Side-chain preferences of a nanobody against a bacterial peptidyl-prolyl cis-trans isomerase

The site on this bacterial peptidyl-prolyl cis-trans isomerase poses a mixed chemical problem. Aromatic and aliphatic side chains lie beside an arginine, a histidine and loops with exposed backbone, so a binder must cover nonpolar surface while satisfying the polar groups around it. Every structure and outcome described here is a computational prediction, and nothing is measured.

Target sequence: MLSDRDWLVRREAAAGLVGLGAPGPEPAPLELGRDVAWYREGLLQTAPPRRLELQTERGSFQIELAGREAPLTVLSFLKLAGQGYFDGLAFHRVVPDFVVQGGDPRGDGWGGPGYALRDEINRLRYGRGAVGMALSGPDTGGSQFFVTLSPQPHLDGGYTVFGRVVAGLEVLDRVRQGDRILAVREVAAGRAGLR

Starting nanobody: QVQLVESGGGLVQAGGSLRLSCAASRRLLLDLAIAWFRQAPGKEREFVAKIDWADGSTTYGDSVKGRFTISRDKGKNTVYLQMDSLKPEDTAVYYCAAGSSFTSSTSESAFKYWGQGTQVTVSS

The two are predicted to dock like this:
């Protein structure tokens, strides 16, 4: 059934997949030696703050990625963005004064990149402009993300915070359901050396 | 830690109607979706309907689409299931459940909080 060795790619064969798992052959955990080396490499790539600019039909906003707090989530998001994965995807769910949600290739809340990420719960809080990973249960994060439009402390500790909006937050107040991400590109971090 | 209490179950003739209520013990938060599931004797729980607490969008199981309507009243902190054109196959214990609104999943594993259930019996 699932020939993929990445235990995060089991979603299509088992709706609601968590961790490395699927119907049929049980998924195997990643070997610790390979997992540790891969994780360390991820931390080195994501520990300095990195920024993405998301261009939308309503303007652009920038997120600064929380690589120290959520390195695997940030690595996945950067990889997907670099592949053009988010280009043309809609903000399929927009709830005023709560969240803007997108990153679903299906556009209906069911989609993802064919793999699931382990949750990276951390100490970052859901203030206005926090970027979180949408979940359907523990360890089910994929490509769907949300941005809080106001403080949402009841989300703290329940969803991986992996970034924050650092520019263009007012654009998100104008985003309507169905608006599209036109492009995502990495941009220079705004604080370093520019003064 | 929301507690959910179902009510409105009972005996009804085929072709009839029934309205179930699911009252929450405290104010439901915007990150919740509320669903109805049902379980007939000897069968697994079946998804019936779901409503997003925040935006009111709805999803229905194929076997009830067109006959059942889920709705909410934010002021009363309550979700309703209006069941019309009832069939004997609708006989089951109906459960109210709450889970994350960030997923479209209708799998019972996506729902964290469950009520005790209310019996609906549809006689021929």
């Amino acid at each position: 059934m699932l020939s993929d060795r990445d235990w995060l790619v089991r979603r299509e064969a088992a709706a609601g997949l968590v961790g490395l798992g699927a119907p049929g052959p049980e998924p195997a955990p990643l070997e610790l030696g390979r997992d540790v080396a891969w994780y360390r490499e991820g931390l080195l790539q994501t520990a300095p703050p990195r920024r993405l600019e998301l261009q939308t039909e309503r303007g652009s906003f920038q997120i600064e990625l929380a690589g120290r707090e959520a390195p695997l989530t940030v690595l996945s998001f950067l990889k997907l963005a670099g592949q053009g994965y988010f280009d043309g995807l809609a903000f399929h769910r927009v709830v005023p004064d709560f969240v803007v949600q997108g990153g679903d290739p299906r556009g209906d809340g069911w989609g993802g990149p064919g793999y699931a990420l382990r949750d990276e719960i951390n100490r970052l809080r859901y203030g206005r402009g926090a970027v979180g990973m949408a979940l359907s249960g523990p360890d089910t994060g994929g490509s769907q993300f949300f941005v809080t439009l106001s403080p949402q402390p009841h989300l703290d500790g329940g969803y991986t915070v992996f970034g924050r909006v650092v520019a263009g937050l007012e654009v998100l107040d104008r985003v309507r359901q169905g608006d599209r991400i036109l492009a995502v590109r990495e941009v220079a971090a705004g604080r370093a050396g520019l003064r | 830690q929301v507690q959910l209490v179902e009510s409105g179950g009972g005996l009804v003739q085929a072709g009839g109607s029934l309205r179930l209520s699911c009252a929450a013990s405290r104010r439901l938060l915007l990150d919740l979706a509320i669903a109805w599931f049902r379980q007939a004797p000897g069968k697994e729980r079946e998804f019936v309907a779901k409503i997003d607490w925040a935006d009111g969008s709805t999803t229905y199981g194929d076997s009830v689409k067109g006959r059942f309507t889920i709705s909410r009243d934010k002021g009363k902190n309550t979700v309703y299931l209006q069941m019309d054109s009832l069939k004997p196959e609708d006989t089951a214990v109906y459960y109210c459940a709450a889970g994350s609104s960030f997923t479209s999943s209708t799998s019972e594993s996506a729902f964290k909080y469950w009520g005790q259930g209310t019996q609906v019996t549809v006689s021929s």

Numbering runs sequentially along each chain and follows no antibody scheme. Each step makes one swap in the baseline, the best design so far.

In the starting model, the binder's CDR3 places Phe102 among target Phe98, Val99, Ala134, Phe146, Leu155 and Tyr159. CDR1 lies against Phe98 and the helical residues His154 and Leu155, while Asp52 in CDR2 forms a salt bridge with target Arg93.

The first step is Ala110Pro in CDR3, and the modelled interface deteriorates. The alanine only grazes target Ser136, and the proline variant cannot be placed reliably. Proline restricts the backbone and removes an amide hydrogen, which may disturb the loop, but no contacts are available to confirm this.

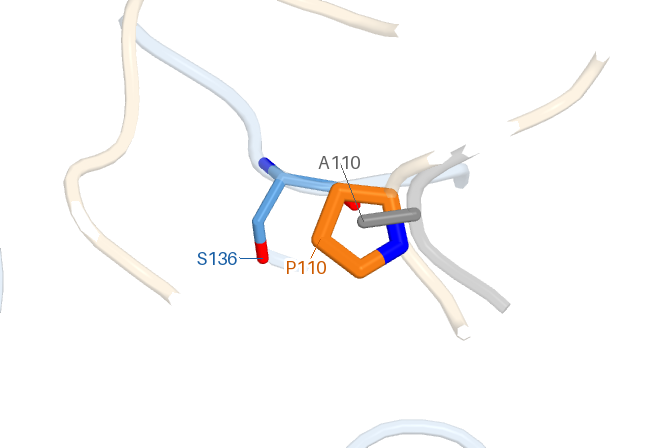
Ala110Pro near target Ser136, with the old side chain in gray, the new one in orange and target residues in blue. Each close-up shows one of several predicted models, with close polar atoms joined by dashes; the description keeps to bonds found in a majority of the models.

With Leu29Glu in CDR1, the modelled interface improves. Leucine simply rests against target His154, whereas glutamate keeps that contact and adds a hydrogen bond, plausibly because a carboxylate suits the polar imidazole ring. Binder Asp31 also gains a hydrogen bond to target Tyr159. Glu29 enters the baseline.

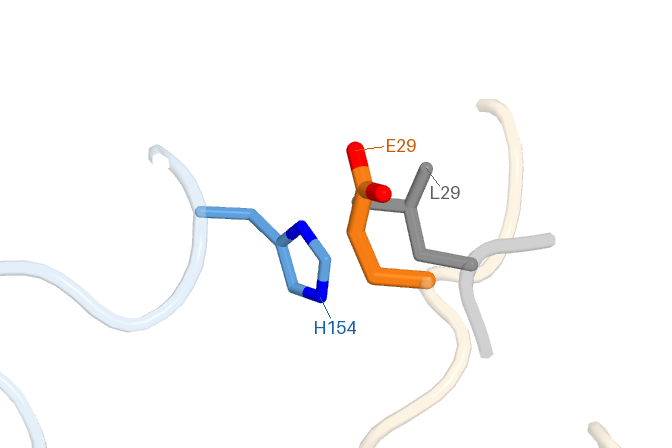
Leu29Glu beside target His154.

Ala54Phe in CDR2 makes the modelled interface deteriorate sharply. The alanine sits just within reach of target Arg93, Val95 and Phe98, and the variant yields no dependable pose. A phenyl ring may need more room than this spot offers, though that remains conjecture.

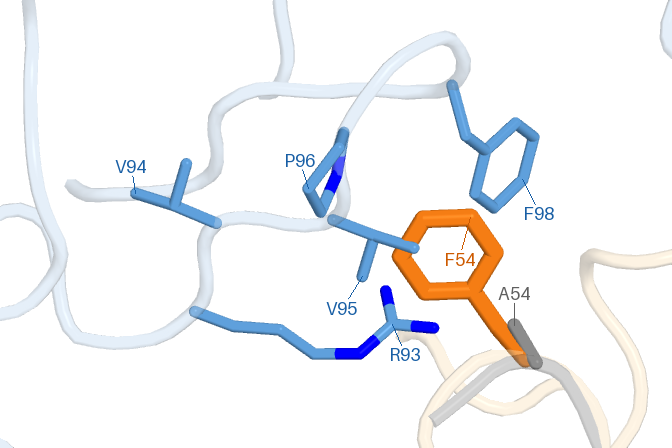
Ala54Phe laid onto the earlier design's pose, with target Arg93, Val94, Val95, Pro96 and Phe98.

Ser105Arg in CDR3 leaves the modelled interface essentially unchanged. Serine brushes target Trp110 and Ser136, while the longer arginine lies against Trp110 and hydrogen-bonds to the backbone of Gly24. These contacts bring no evident benefit, and the baseline keeps serine.

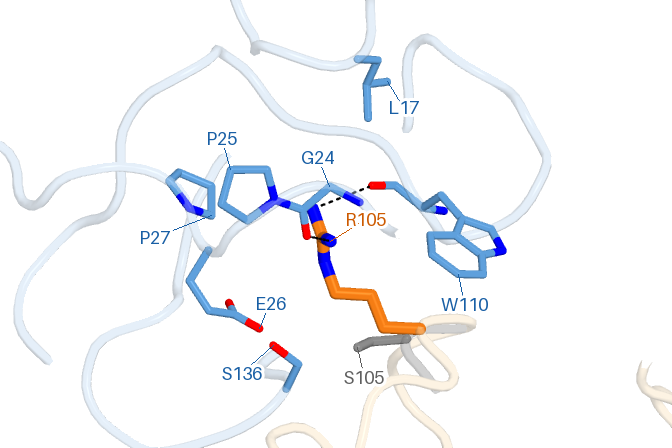
Ser105Arg with target residues including Gly24, Trp110 and Ser136.

The modelled interface deteriorates sharply with Phe102Trp in CDR3. Tryptophan retains most of the phenylalanine's partners, trades target Leu155 for Leu135 and hydrogen-bonds to Tyr159. Binder Asp31 gains contact with Tyr159 and Ser104 bonds to target Trp110, but Ser100 loses its bond to Tyr159 and Asp31 leaves His154. The larger ring probably fits only by unsettling its neighbors.

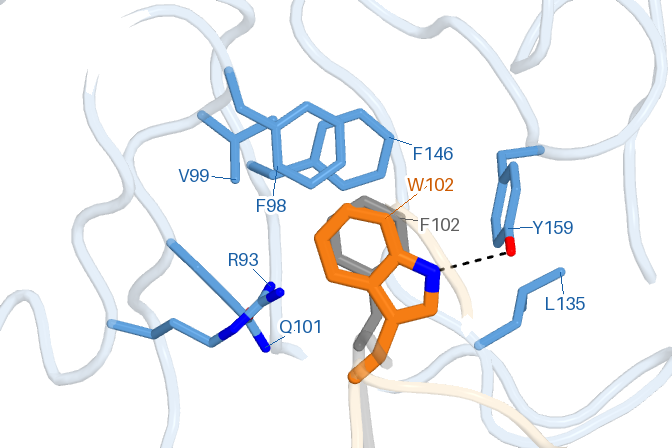
Phe102Trp among target Arg93, Phe98, Val99, Gln101, Leu135, Phe146 and Tyr159.

Under Phe102Leu, the modelled interface deteriorates, though less severely. Leucine preserves the backbone hydrogen bond to target Gln101 and still meets Phe98, Ala134, Phe146 and Tyr159, but it no longer nestles against Val99, Gln101 or Leu155. New contacts between binder Thr103 and target Leu135 do not compensate. The smaller side chain appears to underfill the pocket, and phenylalanine stays.

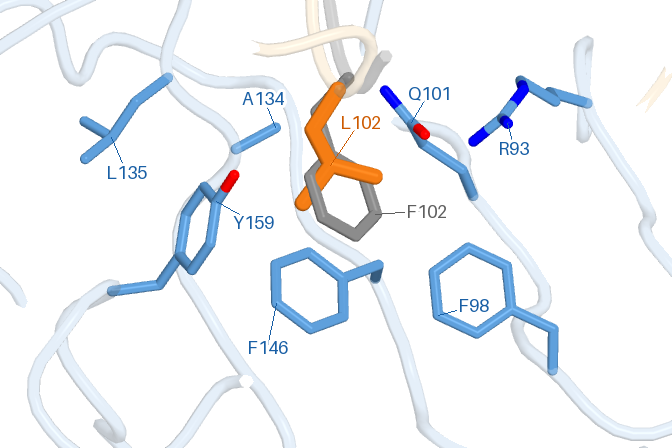
Phe102Leu among target Arg93, Phe98, Gln101, Ala134, Leu135, Phe146 and Tyr159.

For Ser105Gln, the modelled interface holds steady, and the swap is not kept. Glutamine turns the serine's faint approach to target Trp110 and Ser136 into closer contact. Together with the arginine result, this suggests a peripheral position that accepts long polar side chains without profiting from them.

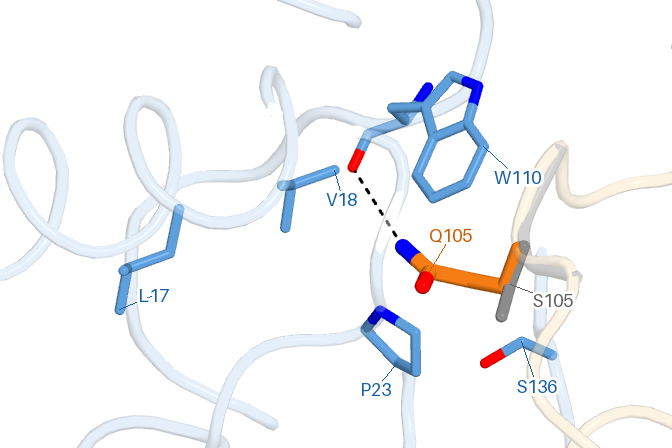
Ser105Gln with target Leu17, Val18, Pro23, Trp110 and Ser136.

When Ser100Asp is introduced in CDR3, the modelled interface deteriorates. Serine hydrogen-bonds to both target Tyr159 and the backbone of Leu135. Aspartate bonds to Tyr159 and rests against it, but loses the backbone link. A likely reason is that a hydroxyl can both donate and accept hydrogen bonds, whereas a charged carboxylate only accepts.

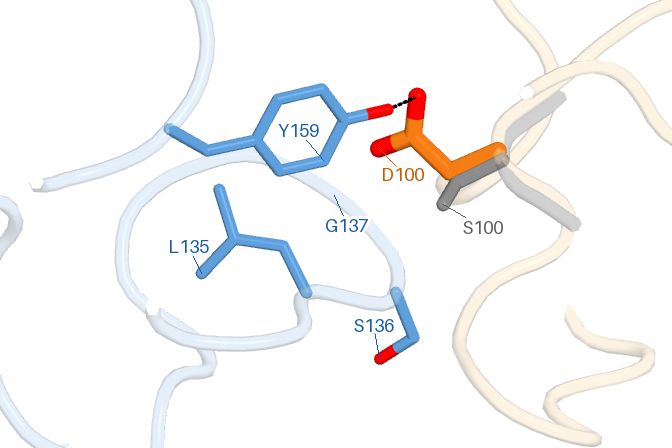
Ser100Asp with target Leu135, Ser136, Gly137 and Tyr159.

After Asp31Ser in CDR1, the modelled interface deteriorates. Aspartate contacts target His154 and Leu155 and hydrogen-bonds to Tyr159, while serine only skims these residues and Phe98. It is polar but apparently too short to do the same work, so the baseline retains Asp31.

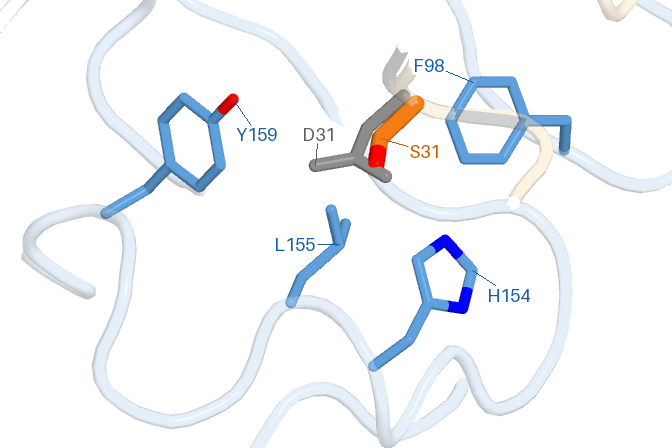
Asp31Ser with target Phe98, His154, Leu155 and Tyr159.

Phe102Tyr causes the modelled interface to deteriorate sharply. The phenylalanine is well seated in its pocket, yet adding a hydroxyl leaves the binder without a trustworthy pose. The hydroxyl may lack space or a polar partner there. With tryptophan and leucine also disfavored, the pocket seems to select for both the size and the nonpolar character of a phenyl ring.

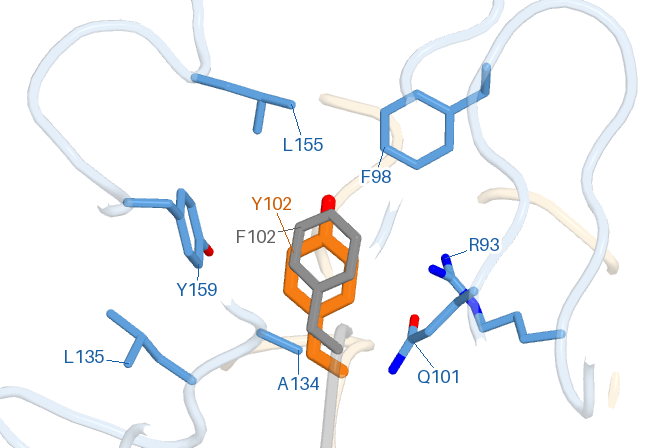
Phe102Tyr among target Arg93, Phe98, Gln101, Ala134, Leu135, Leu155 and Tyr159.

Ser107Asn in CDR3 makes no appreciable difference to the modelled interface. Neither side chain holds a consistent contact with the target, so there is little to gain or lose. The serine remains.

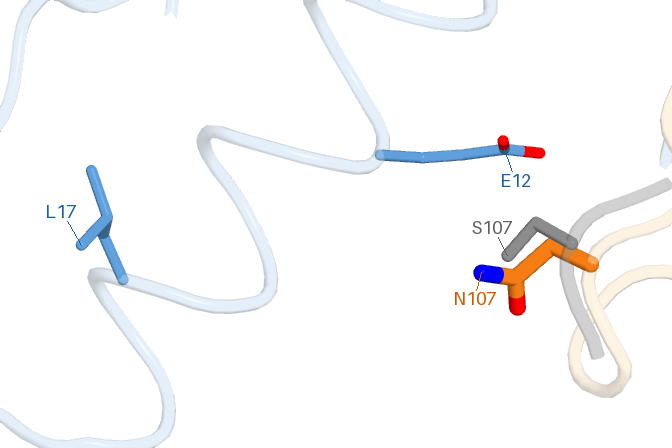
Ser107Asn with target Glu12 and Leu17.

The modelled interface improves with Thr103Leu in CDR3. Threonine rests only on target Ser136. Leucine also reaches Ala134, Leu135, Thr140 and Gln144, and its backbone hydrogen-bonds to that of Leu135. Elsewhere, binder Ala54 settles against target Val95, while Asp31 loses contact with His154 and Phe102 fits less closely against Gln101. The longer aliphatic side chain probably fills a recess that threonine leaves open. Leu103 joins Glu29 in the baseline.

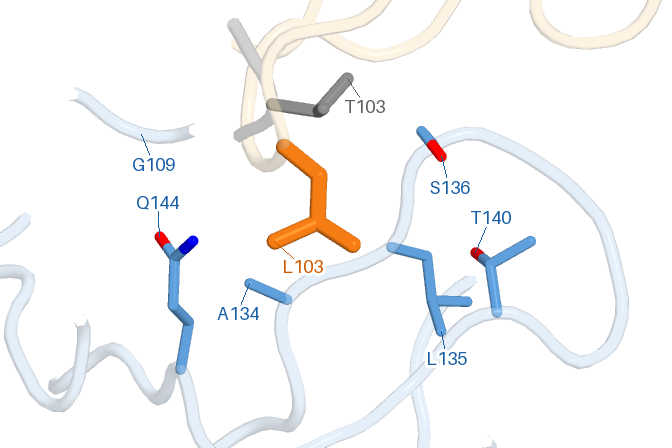
Thr103Leu with target Gly109, Ala134, Leu135, Ser136, Thr140 and Gln144.

With Ala110Tyr, the modelled interface deteriorates. Tyrosine lies against target Ser136, as the alanine now does, and binder Ser100 also comes into contact with it. However, binder Leu103 loses target Thr140 and its backbone bond to Leu135, and Ala54 parts from Val95. Taken with the proline result, this suggests that a small, unconstrained residue here helps CDR3 seat itself.

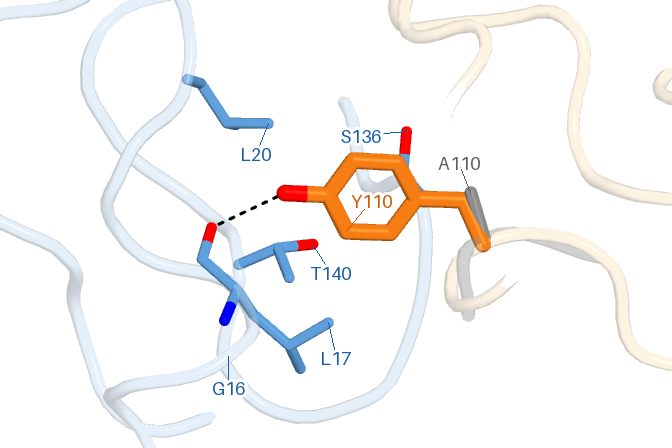
Ala110Tyr with target Gly16, Leu17, Leu20, Ser136 and Thr140.

On making Leu103Trp, the modelled interface deteriorates sharply. Tryptophan keeps target Leu135, Ser136 and Gln144 but gives up Ala134, Thr140 and the backbone hydrogen bond. Binder Ala54 again loses target Val95. The recess seems to take more bulk than threonine offers but not a rigid indole, so leucine is retained.

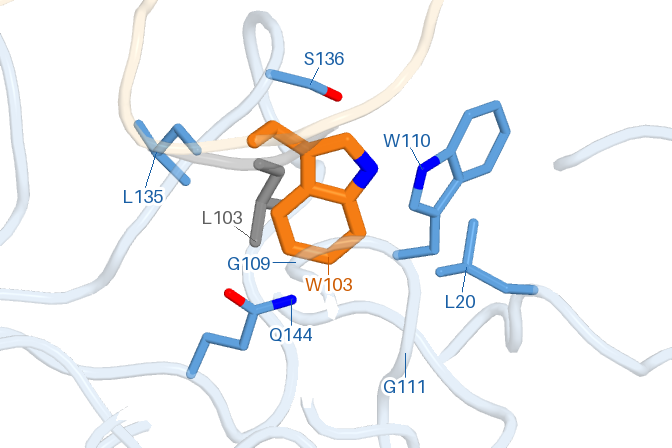
Leu103Trp with target residues including Trp110, Leu135, Ser136 and Gln144.

Following Ser104Lys in CDR3, the modelled interface improves. Both residues lie against target Gly109 and Trp110 and share a backbone hydrogen bond with Gly109. Lysine adds contact with Asp108 and a hydrogen bond to its backbone, and binder Thr59 now meets Trp110. The long side chain probably covers this loop more fully. The nearby acid may also suit its charge, although no salt bridge appears. Lys104 is carried forward.

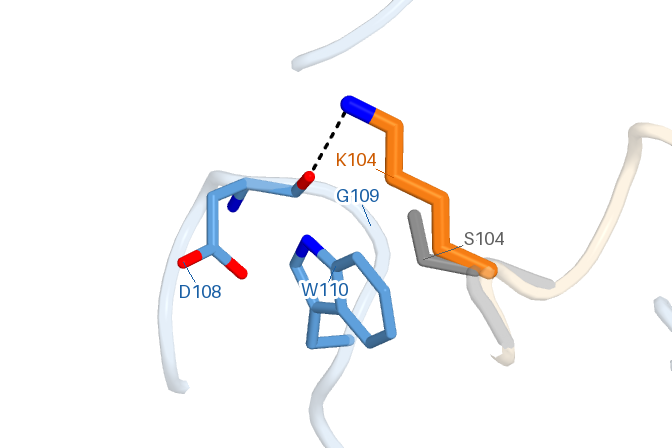
Ser104Lys with target Asp108, Gly109 and Trp110.

The best design overall is Leu29Glu + Thr103Leu + Ser104Lys. Its modelled interface is greatly improved over the start and is predicted with confidence.

Final nanobody: QVQLVESGGGLVQAGGSLRLSCAASRRLELDLAIAWFRQAPGKEREFVAKIDWADGSTTYGDSVKGRFTISRDKGKNTVYLQMDSLKPEDTAVYYCAAGSSFLKSTSESAFKYWGQGTQVTVSS

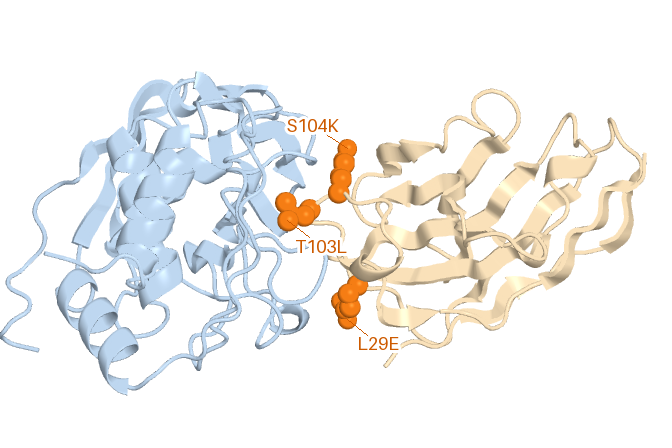
The whole final complex, with the target in pale blue, the binder in pale orange and the side chains that differ from the start as orange spheres.

For this target, the predictions favor an interface centered on the binder's CDR3. Position 102 calls for phenylalanine in the largely nonpolar pocket, 103 for a medium aliphatic side chain such as leucine, and 104 for lysine along the target loop from Asp108 to Trp110. Serine at 100 links target Leu135 and Tyr159. In CDR1, aspartate at 31 bonds to Tyr159, and glutamate is preferred to leucine at 29, although its hydrogen bond to His154 does not persist in the final model. Binder Asp52, Asp55 and Ser101 engage target Arg93, and Leu30 covers Phe98, but these positions are untested.

The predictions disfavor large aromatics at binder positions 54, 103 and 110, proline at 110, aspartate at 100, serine at 31 and every replacement tried for Phe102. Positions 105 and 107 tolerate the polar swaps tried, with no predicted gain.